# A nanobody against the sHSP domain of yeast Hsp42

The starting design was a 116-residue nanobody (VHH) set against the sHSP domain of heat shock protein 42 from Saccharomyces cerevisiae. All structures and outcomes described here were predicted by computer, and none was measured in an experiment.

Target sequence: RMDLPFSPEVNVYDTEDTYVVVLALPGANSRAFHIDYHPSSHEMLIKGKIEDRVGIDEKFLKITELKYGAFERTVKFPVLPRIKDEEIKATYNNGLLQIKVPKIVNDTEKPKPKKRIAIE

Starting nanobody: EVQLVESGGGLVQPGRSLTLSCAASGFAVSKNVMGWYRQAPGKQRELVAAIYKTQILYADSVKGRFTISRDNAKNSIYLQMNSLRPEDTALYYCAATLLDRLIDYWGQGTQVTVSS

The two are predicted to dock like this:
């Protein structure tokens, strides 16, 4: 099957200090995960591949619901609170990819109005 | 049903002020991310200001001139726009991100035109 990447299902947890993104990616190679955060759009792109390693002749396959191959998923976060994008951590255990995205919780600095001086 | 209704746009001269209002229904502004976006003709929509709890974010181009505020009793947000410039001319949208499902909602927009 030669086609577009599939989009895995995702849970997003919004805790007091952290977003936690969880994807069920059974049988994936965690060394091949690619996780990028794009600050300007507040989006996280998650890519990887799940190879079919079962090894049973396909002539016996009667029900096909498992997804294999390349995957891509985009997760968009709210523009606030701000996040600590340099502290994003990912773990992969028991077929679950967990991505922890810490929030800036104590960002109570009240910016005084200042205008960036542009060179025109 | 979720609704966002903007008002307060108009034609003003450079250097003048305007206040935009956004009345929300179907959810509490106090519990969600609220914001103002704008889109000038031929340009991409851009964030102007956002408010969530005690956190406020401004685009660099409006810092010091624009102020976002929230009135929880009226379930409304506002944008005070001071020292308006021709480049502030745009369609201004009220937006909400509802945190229960991370879904974005948009108002219809209100036009602000800054011109002599």
């Amino acid at each position: 099957r030669m086609d577009l990447p599939f989009s895995p299902e995702v849970n997003v947890y919004d805790t007091e200090d952290t977003y936690v993104v969880v994807l069920a990616l059974p049988g994936a190679n965690s060394r091949a995960f690619h996780i990028d955060y794009h600050p300007s759009s507040h989006e996280m792109l998650i890519k990887g591949k799940i190879e079919d390693r079962v090894g049973i002749d396909e002539k016996f396959l009667k029900i096909t619901e498992l997804k294999y191959g390349a995957f891509e998923r985009t997760v968009k976060f709210p523009v606030l609170p701000r996040i600590k994008d340099e502290e994003i951590k990912a773990t992969y255990n028991n077929g679950l990819l967990q991505i922890k995205v810490p929030k800036i919780v104590n960002d109570t600095e009240k910016p005084k109005p200042k205008k960036r001086i542009a060179i025109e | 049903e979720v609704q966002l209704v903007e008002s307060g746009g108009g034609l003003v001269q450079p250097g003048r002020s305007l206040t935009l209002s956004c009345a929300a229904s179907g959810f509490a502004v106090s519990k969600n991310v609220m914001g103002w976006y704008r889109q000038a003709p031929g340009k991409q929509r851009e964030l102007v200001a956002a408010i969530y709890k005690t956190q406020i974010l401004y685009a660099d181009s409006v810092k010091g001139r624009f102020t976002i505020s929230r009135d929880n009793a009226k379930n409304s947000i506002y944008l005070q726009m001071n020292s308006l410039r021709p480049e502030d001319t745009a369609l201004y949208y009220c937006a909400a991100t509802l945190l229960d499902r991370l879904i974005d909602y948009w108002g219809q927009g209100t036009q602000v035109t800054v011109s002599s």

Residues are numbered sequentially along each chain, without an antibody numbering scheme.

The binder sat mainly on a target loop running from P78 to P81. Binder V33 in CDR1 and A50, Y52, Q55 and L57 in CDR2 gathered around target L80, while framework L47 touched target V79. In CDR3, T97, L99 and L102 met target P78. Each candidate below carried one substitution and was compared with the parent sequence, meaning the best design up to that point.

## 1. Q55K

Replacing Q55 in CDR2 with lysine gave a large predicted loss. The glutamine had rested against target L80 and P81 and hydrogen-bonded to the backbone of target I104. With lysine, the binder could not be placed reliably, so no new contacts were available to explain the loss. Q55 stayed.

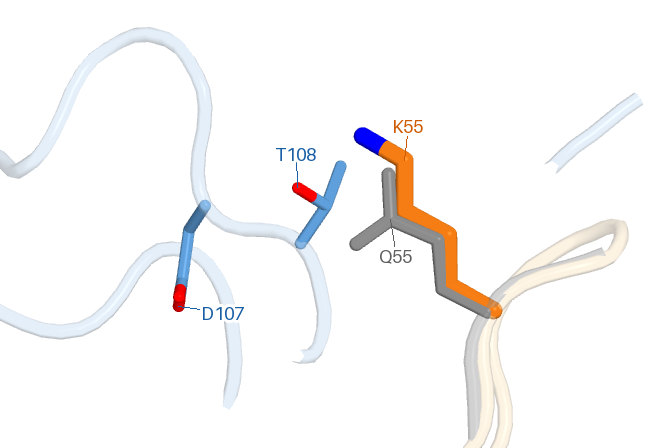
Q55K near target D107 and T108, with the old binder laid onto the new pose, the old side chain in gray, the new one in orange and target residues in blue. In every panel, a dashed line is a polar contact in that particular model; the text counts only contacts that most of the models share.

## 2. A50K

A large predicted loss followed from A50K, also in CDR2, and the substitution was dropped. The alanine's methyl group had touched target L80, whereas the lysine candidate had no dependable pose. A long, charged side chain may have been hard to accommodate against that leucine.

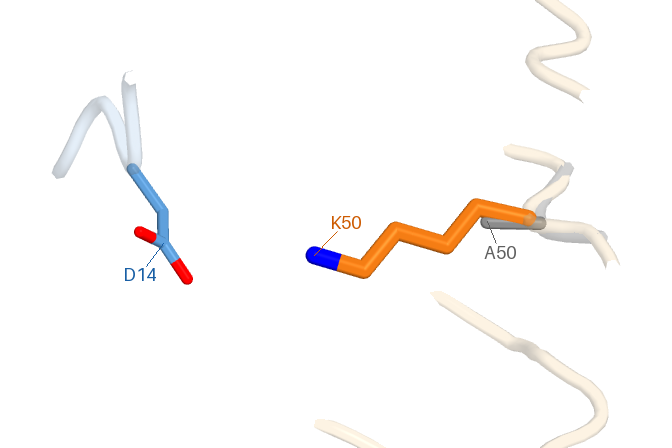
A50K with target D14, the old binder superimposed on the new pose.

## 3. L99H

The CDR3 substitution L99H left the prediction essentially unchanged. Histidine kept the leucine's contact with target P78 and also reached target D14, forming a hydrogen bond. The pose shifted, bringing binder K53 and T54 against target E109 and letting T54 hydrogen-bond to target N106. These added contacts brought no net benefit, and the parent sequence kept L99.

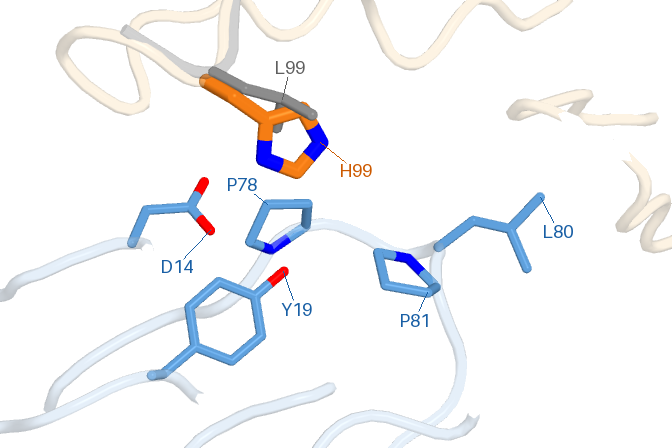
L99H among target D14, Y19, P78, L80 and P81, with the old binder overlaid on the new pose.

## 4. A50M

Methionine in place of binder A50 produced a large predicted loss. The alanine's contact with target L80 again gave way to an unreliable pose. Because methionine is uncharged and hydrophobic, charge alone could not account for both results at this position. Limited room was the likelier shared cause, and alanine remained.

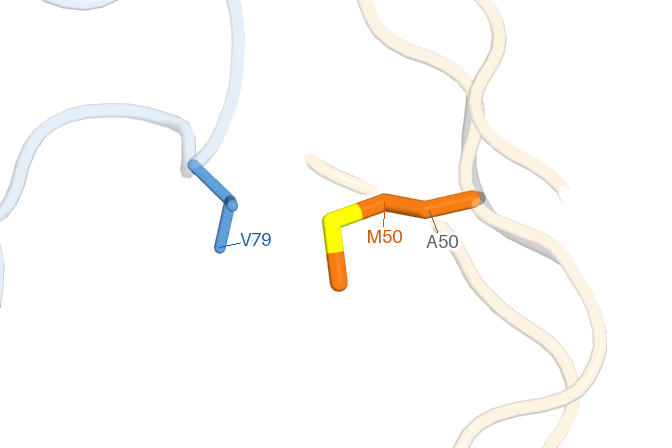
A50M and target V79, with the old binder laid onto the new pose.

## 5. Q55N

Shortening binder Q55 to asparagine yielded a slight predicted gain. In a shifted pose, N55 still touched target L80 and now met target D107, giving up the contact with target P81 and the hydrogen bond to target I104. Asparagine holds the same amide one carbon closer to the backbone, which may have let CDR2 settle a little more comfortably. This candidate became the parent sequence.

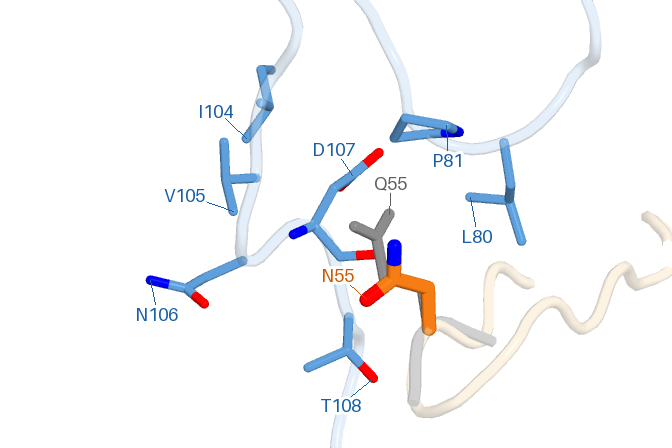
Q55N with target L80, P81 and the stretch from I104 to T108.

## 6. I56Q

The substitution I56Q in CDR2 made no appreciable predicted difference. The isoleucine's backbone had hydrogen-bonded to target T108 and E109, while glutamine only grazed target L80. Binder T54, however, picked up hydrogen bonds to target N106, T108 and E109. One polar arrangement seemed to have replaced another of similar value, and I56 was retained.

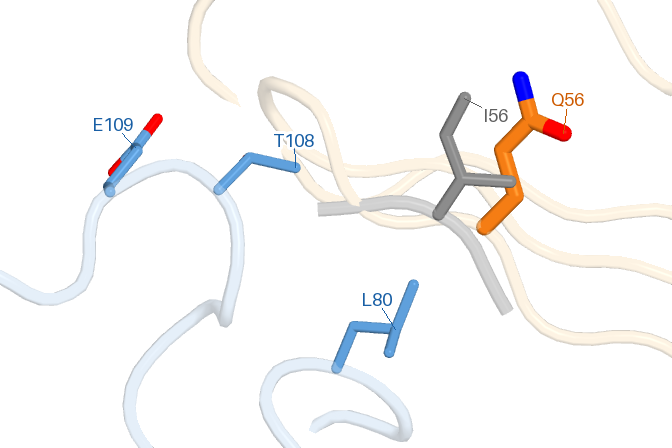
I56Q beside target L80, T108 and E109.

## 7. V33I

With V33I in CDR1, the design suffered a large predicted loss. Valine had lain against target L80, but the isoleucine candidate found no trustworthy placement. The two side chains differ by a single carbon and are both hydrophobic, which suggested a tight fit at this position. The parent sequence kept its valine.

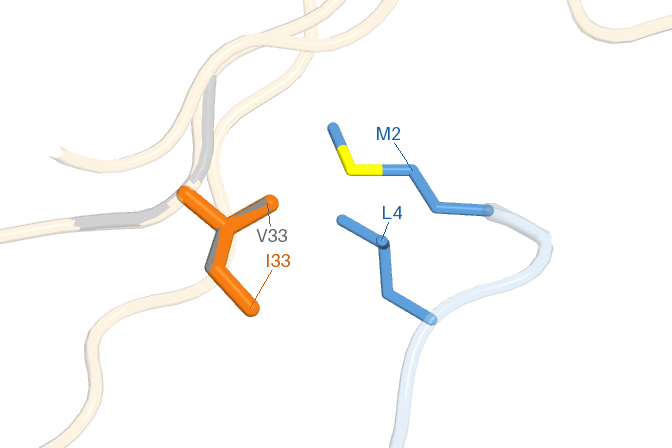
V33I with target M2 and L4, the old binder overlaid on the new pose.

## 8. L102F

Exchanging L102 in CDR3 for phenylalanine brought a predicted gain. Leucine had touched target V12 and P78. The ring kept these contacts and extended to D14 and Y19 on the target's strands, although binder L47 lost touch with target V79. A broad, flat side chain probably covered this surface between strands and loop more fully. F102 was carried forward alongside N55.

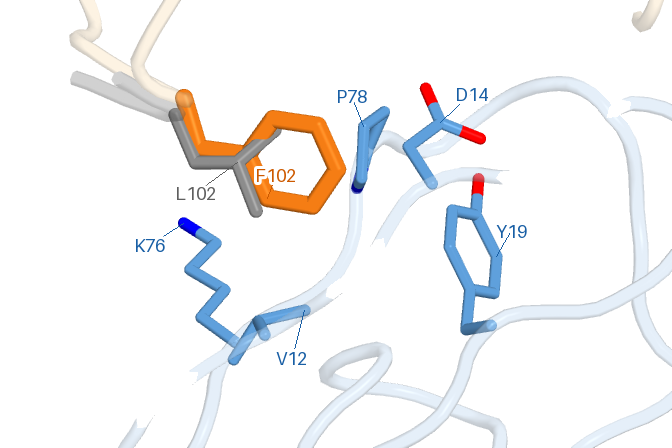
L102F among target V12, D14, Y19, K76 and P78.

## 9. T97M

The T97M candidate, altered in CDR3, came out about level with the parent sequence. Threonine had touched only target P78, whereas methionine lay along target K76, F77 and P78. Binder T54 also gained contacts with target T108 and K110, as did binder N55 with target D107. The cost of ordering a flexible side chain may have offset the wider coverage. Methionine was not adopted.

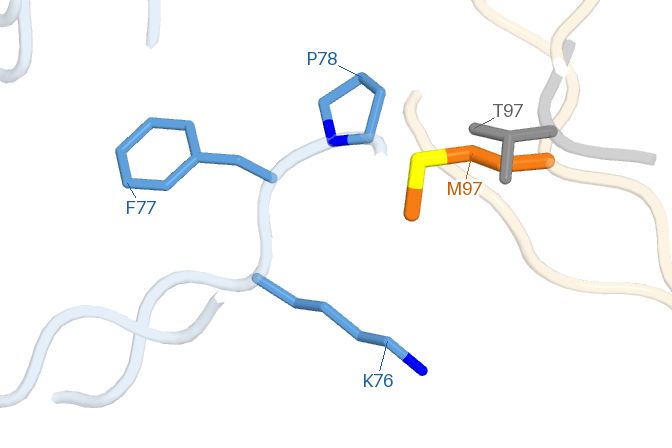
T97M alongside target K76, F77 and P78.

## 10. N55E

Glutamate in place of binder N55 gave neither a predicted gain nor a loss. In this parent sequence, asparagine touched just target L80. Glutamate kept that contact, added target P81, and formed a salt bridge with target R82 and a hydrogen bond to its backbone. Exposed charge pairs often barely repay the cost of shedding water, which may have applied here. The nearby arginine also offered a possible reason for lysine's earlier loss at this position. N55 stayed.

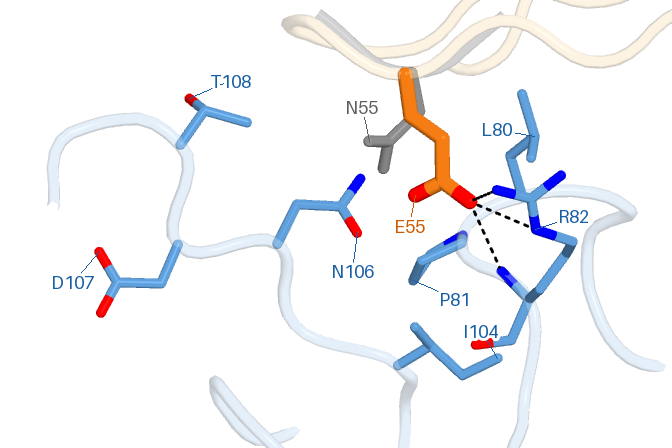
N55E with target L80, P81, R82, I104 and N106 to T108.

## 11. F102Y

Adding a hydroxyl to the binder's ring through F102Y caused a predicted loss. Tyrosine hydrogen-bonded to target D14 and still touched target P78, but it lost the phenylalanine's contacts with target V12 and Y19. New contacts from binder N55 and I56 to target D107 and E109, respectively, did not compensate. Satisfying the hydroxyl may have drawn the ring out of its hydrophobic seat, and phenylalanine was kept.

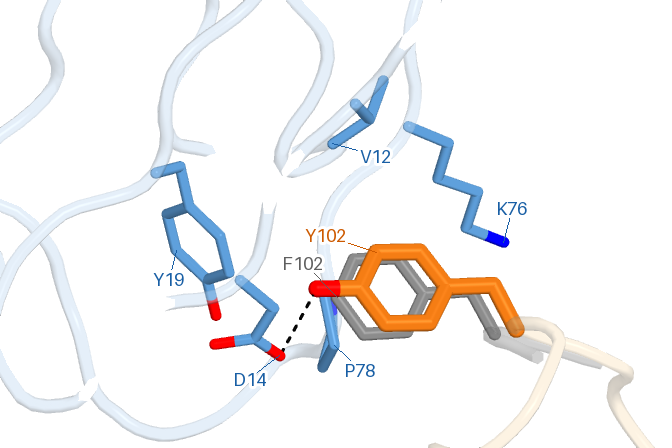
F102Y shown with target V12, D14, Y19, K76 and P78.

## 12. Y52K

The prediction held roughly steady under Y52K in CDR2. Tyrosine had leaned on target L80 and P81, and lysine reached only L80. Binder V33 and N55 lost contact with that leucine, while N55 engaged target D107 and T108 and binder L47 returned to target V79. The aromatic ring appeared dispensable, perhaps because lysine's hydrocarbon stem could partly stand in for it. Y52 remained in the parent sequence.

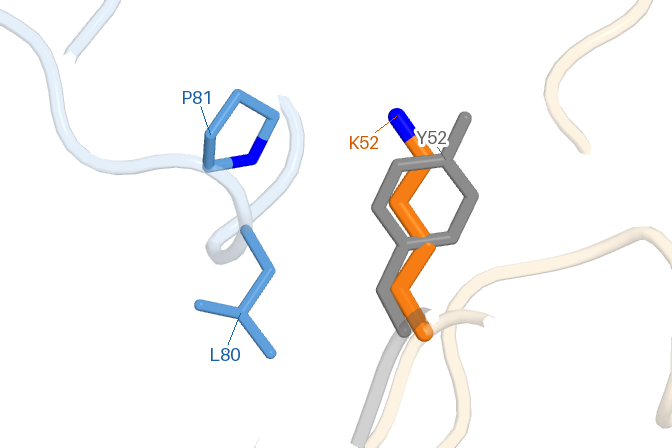
Y52K next to target L80 and P81.

## 13. T97F

Phenylalanine in place of binder T97 delivered a predicted gain. Where threonine had met only target P78, the ring spanned target K76, F77 and P78. Binder V33 additionally reached target P78 and binder F102 reached target F77, while binder Y52 lost target P81.

Methionine had touched the same target residues without benefit, so the advantage probably lay in the ring's rigidity and shape, or in how its neighbours settled around it. F97 joined N55 and F102 in the parent sequence.

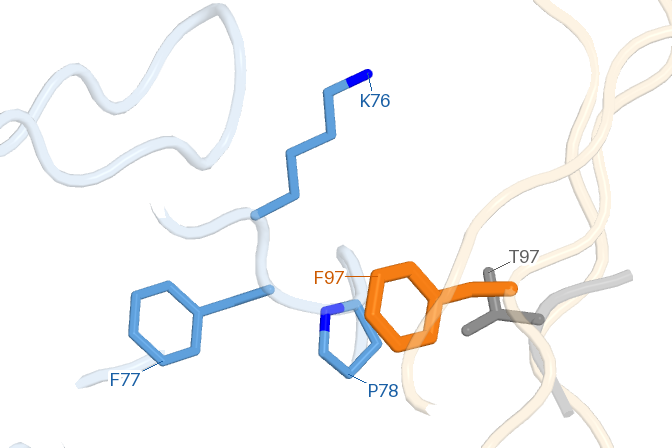
T97F with target K76, F77 and P78.

## 14. L57F

The CDR2 substitution L57F was predicted to be about neutral. Leucine had contacted target L80, and phenylalanine lay against target P111 instead. Hydrogen bonds also appeared from binder Y37 to target H42 and from binder N55 to target D107. The new contacts seemed only to balance what was surrendered at the loop, and L57 was kept.

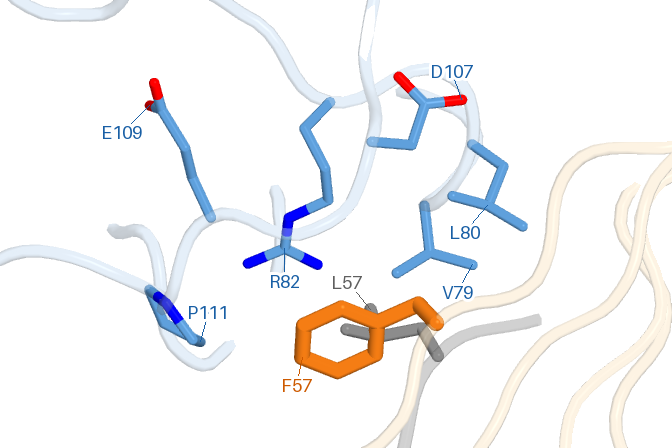
L57F amid target V79, L80, R82, D107, E109 and P111.

## 15. F97W

Enlarging binder F97 to tryptophan led to a predicted loss. The bigger ring kept target P78 and touched target V79, but it no longer met target K76 or F77. Contacts gained by binder N55 and Y58 along target D107 to E109 did not make up the difference. Tryptophan was probably too bulky to lie where phenylalanine had, and the parent sequence was unchanged.

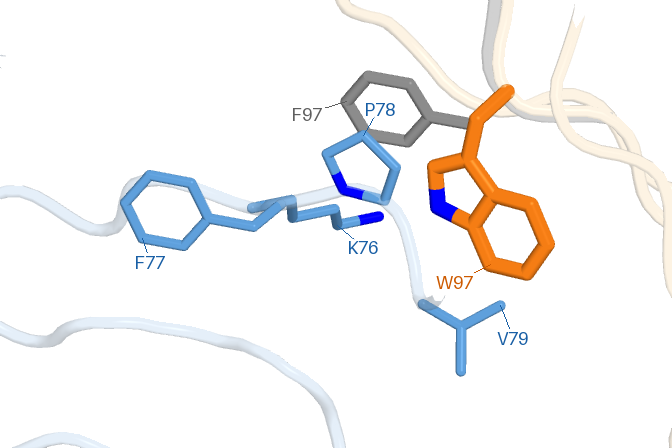
F97W beside target K76, F77, P78 and V79.

## The final design

The best design overall was candidate 13, which carried Q55N, T97F and L102F.

Final nanobody: EVQLVESGGGLVQPGRSLTLSCAASGFAVSKNVMGWYRQAPGKQRELVAAIYKTNILYADSVKGRFTISRDNAKNSIYLQMNSLRPEDTALYYCAAFLLDRFIDYWGQGTQVTVSS

It represented a large predicted gain over the start, with moderate confidence in the modelled interface. Binder V33, Y52 and L57 surrounded target L80, and binder V33, F97, L99 and F102 converged on target P78. The two new phenylalanines extended the interface over the target's strands, where binder D104 formed a salt bridge with target K76. N55 was not among the final contacts.

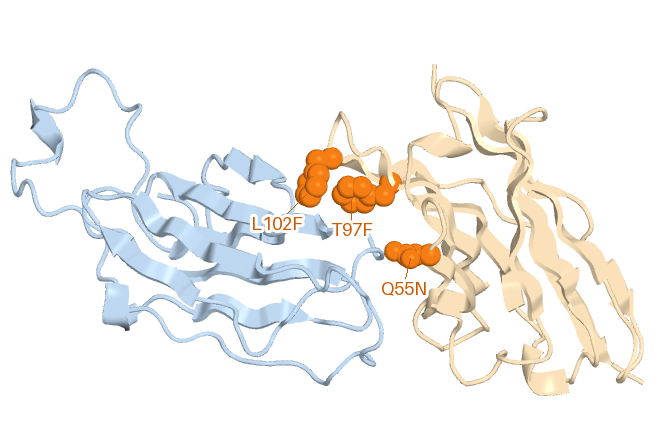
The whole final complex, with the target in pale blue, the binder in pale orange and the side chains that differ from the start as orange spheres.

## What this target wants from a binder

The predictions favored close hydrophobic coverage of target P78, L80 and the adjoining strands. Phenylalanine was the best side chain tried at both binder position 97, along target K76 to P78, and position 102, over target V12, D14 and Y19. Flexible methionine added nothing at 97, and both tryptophan at 97 and tyrosine at 102 fell short of phenylalanine.

Around target L80, the predictions favored keeping binder V33 and A50 small, since every enlargement tried there gave a large loss. Binder position 55 slightly preferred asparagine to glutamine and tolerated glutamate, while lysine was one to avoid. Binder positions 52, 56, 57 and 99 each accepted the one alternative tried without improving.

Extra hydrogen bonds and salt bridges, whether to target D14, R82 or the stretch from N106 to E109, were not enough to produce a predicted gain. The predictions chiefly favored nonpolar rings of the right size in CDR3, with the small residues of CDR1 and CDR2 left in place.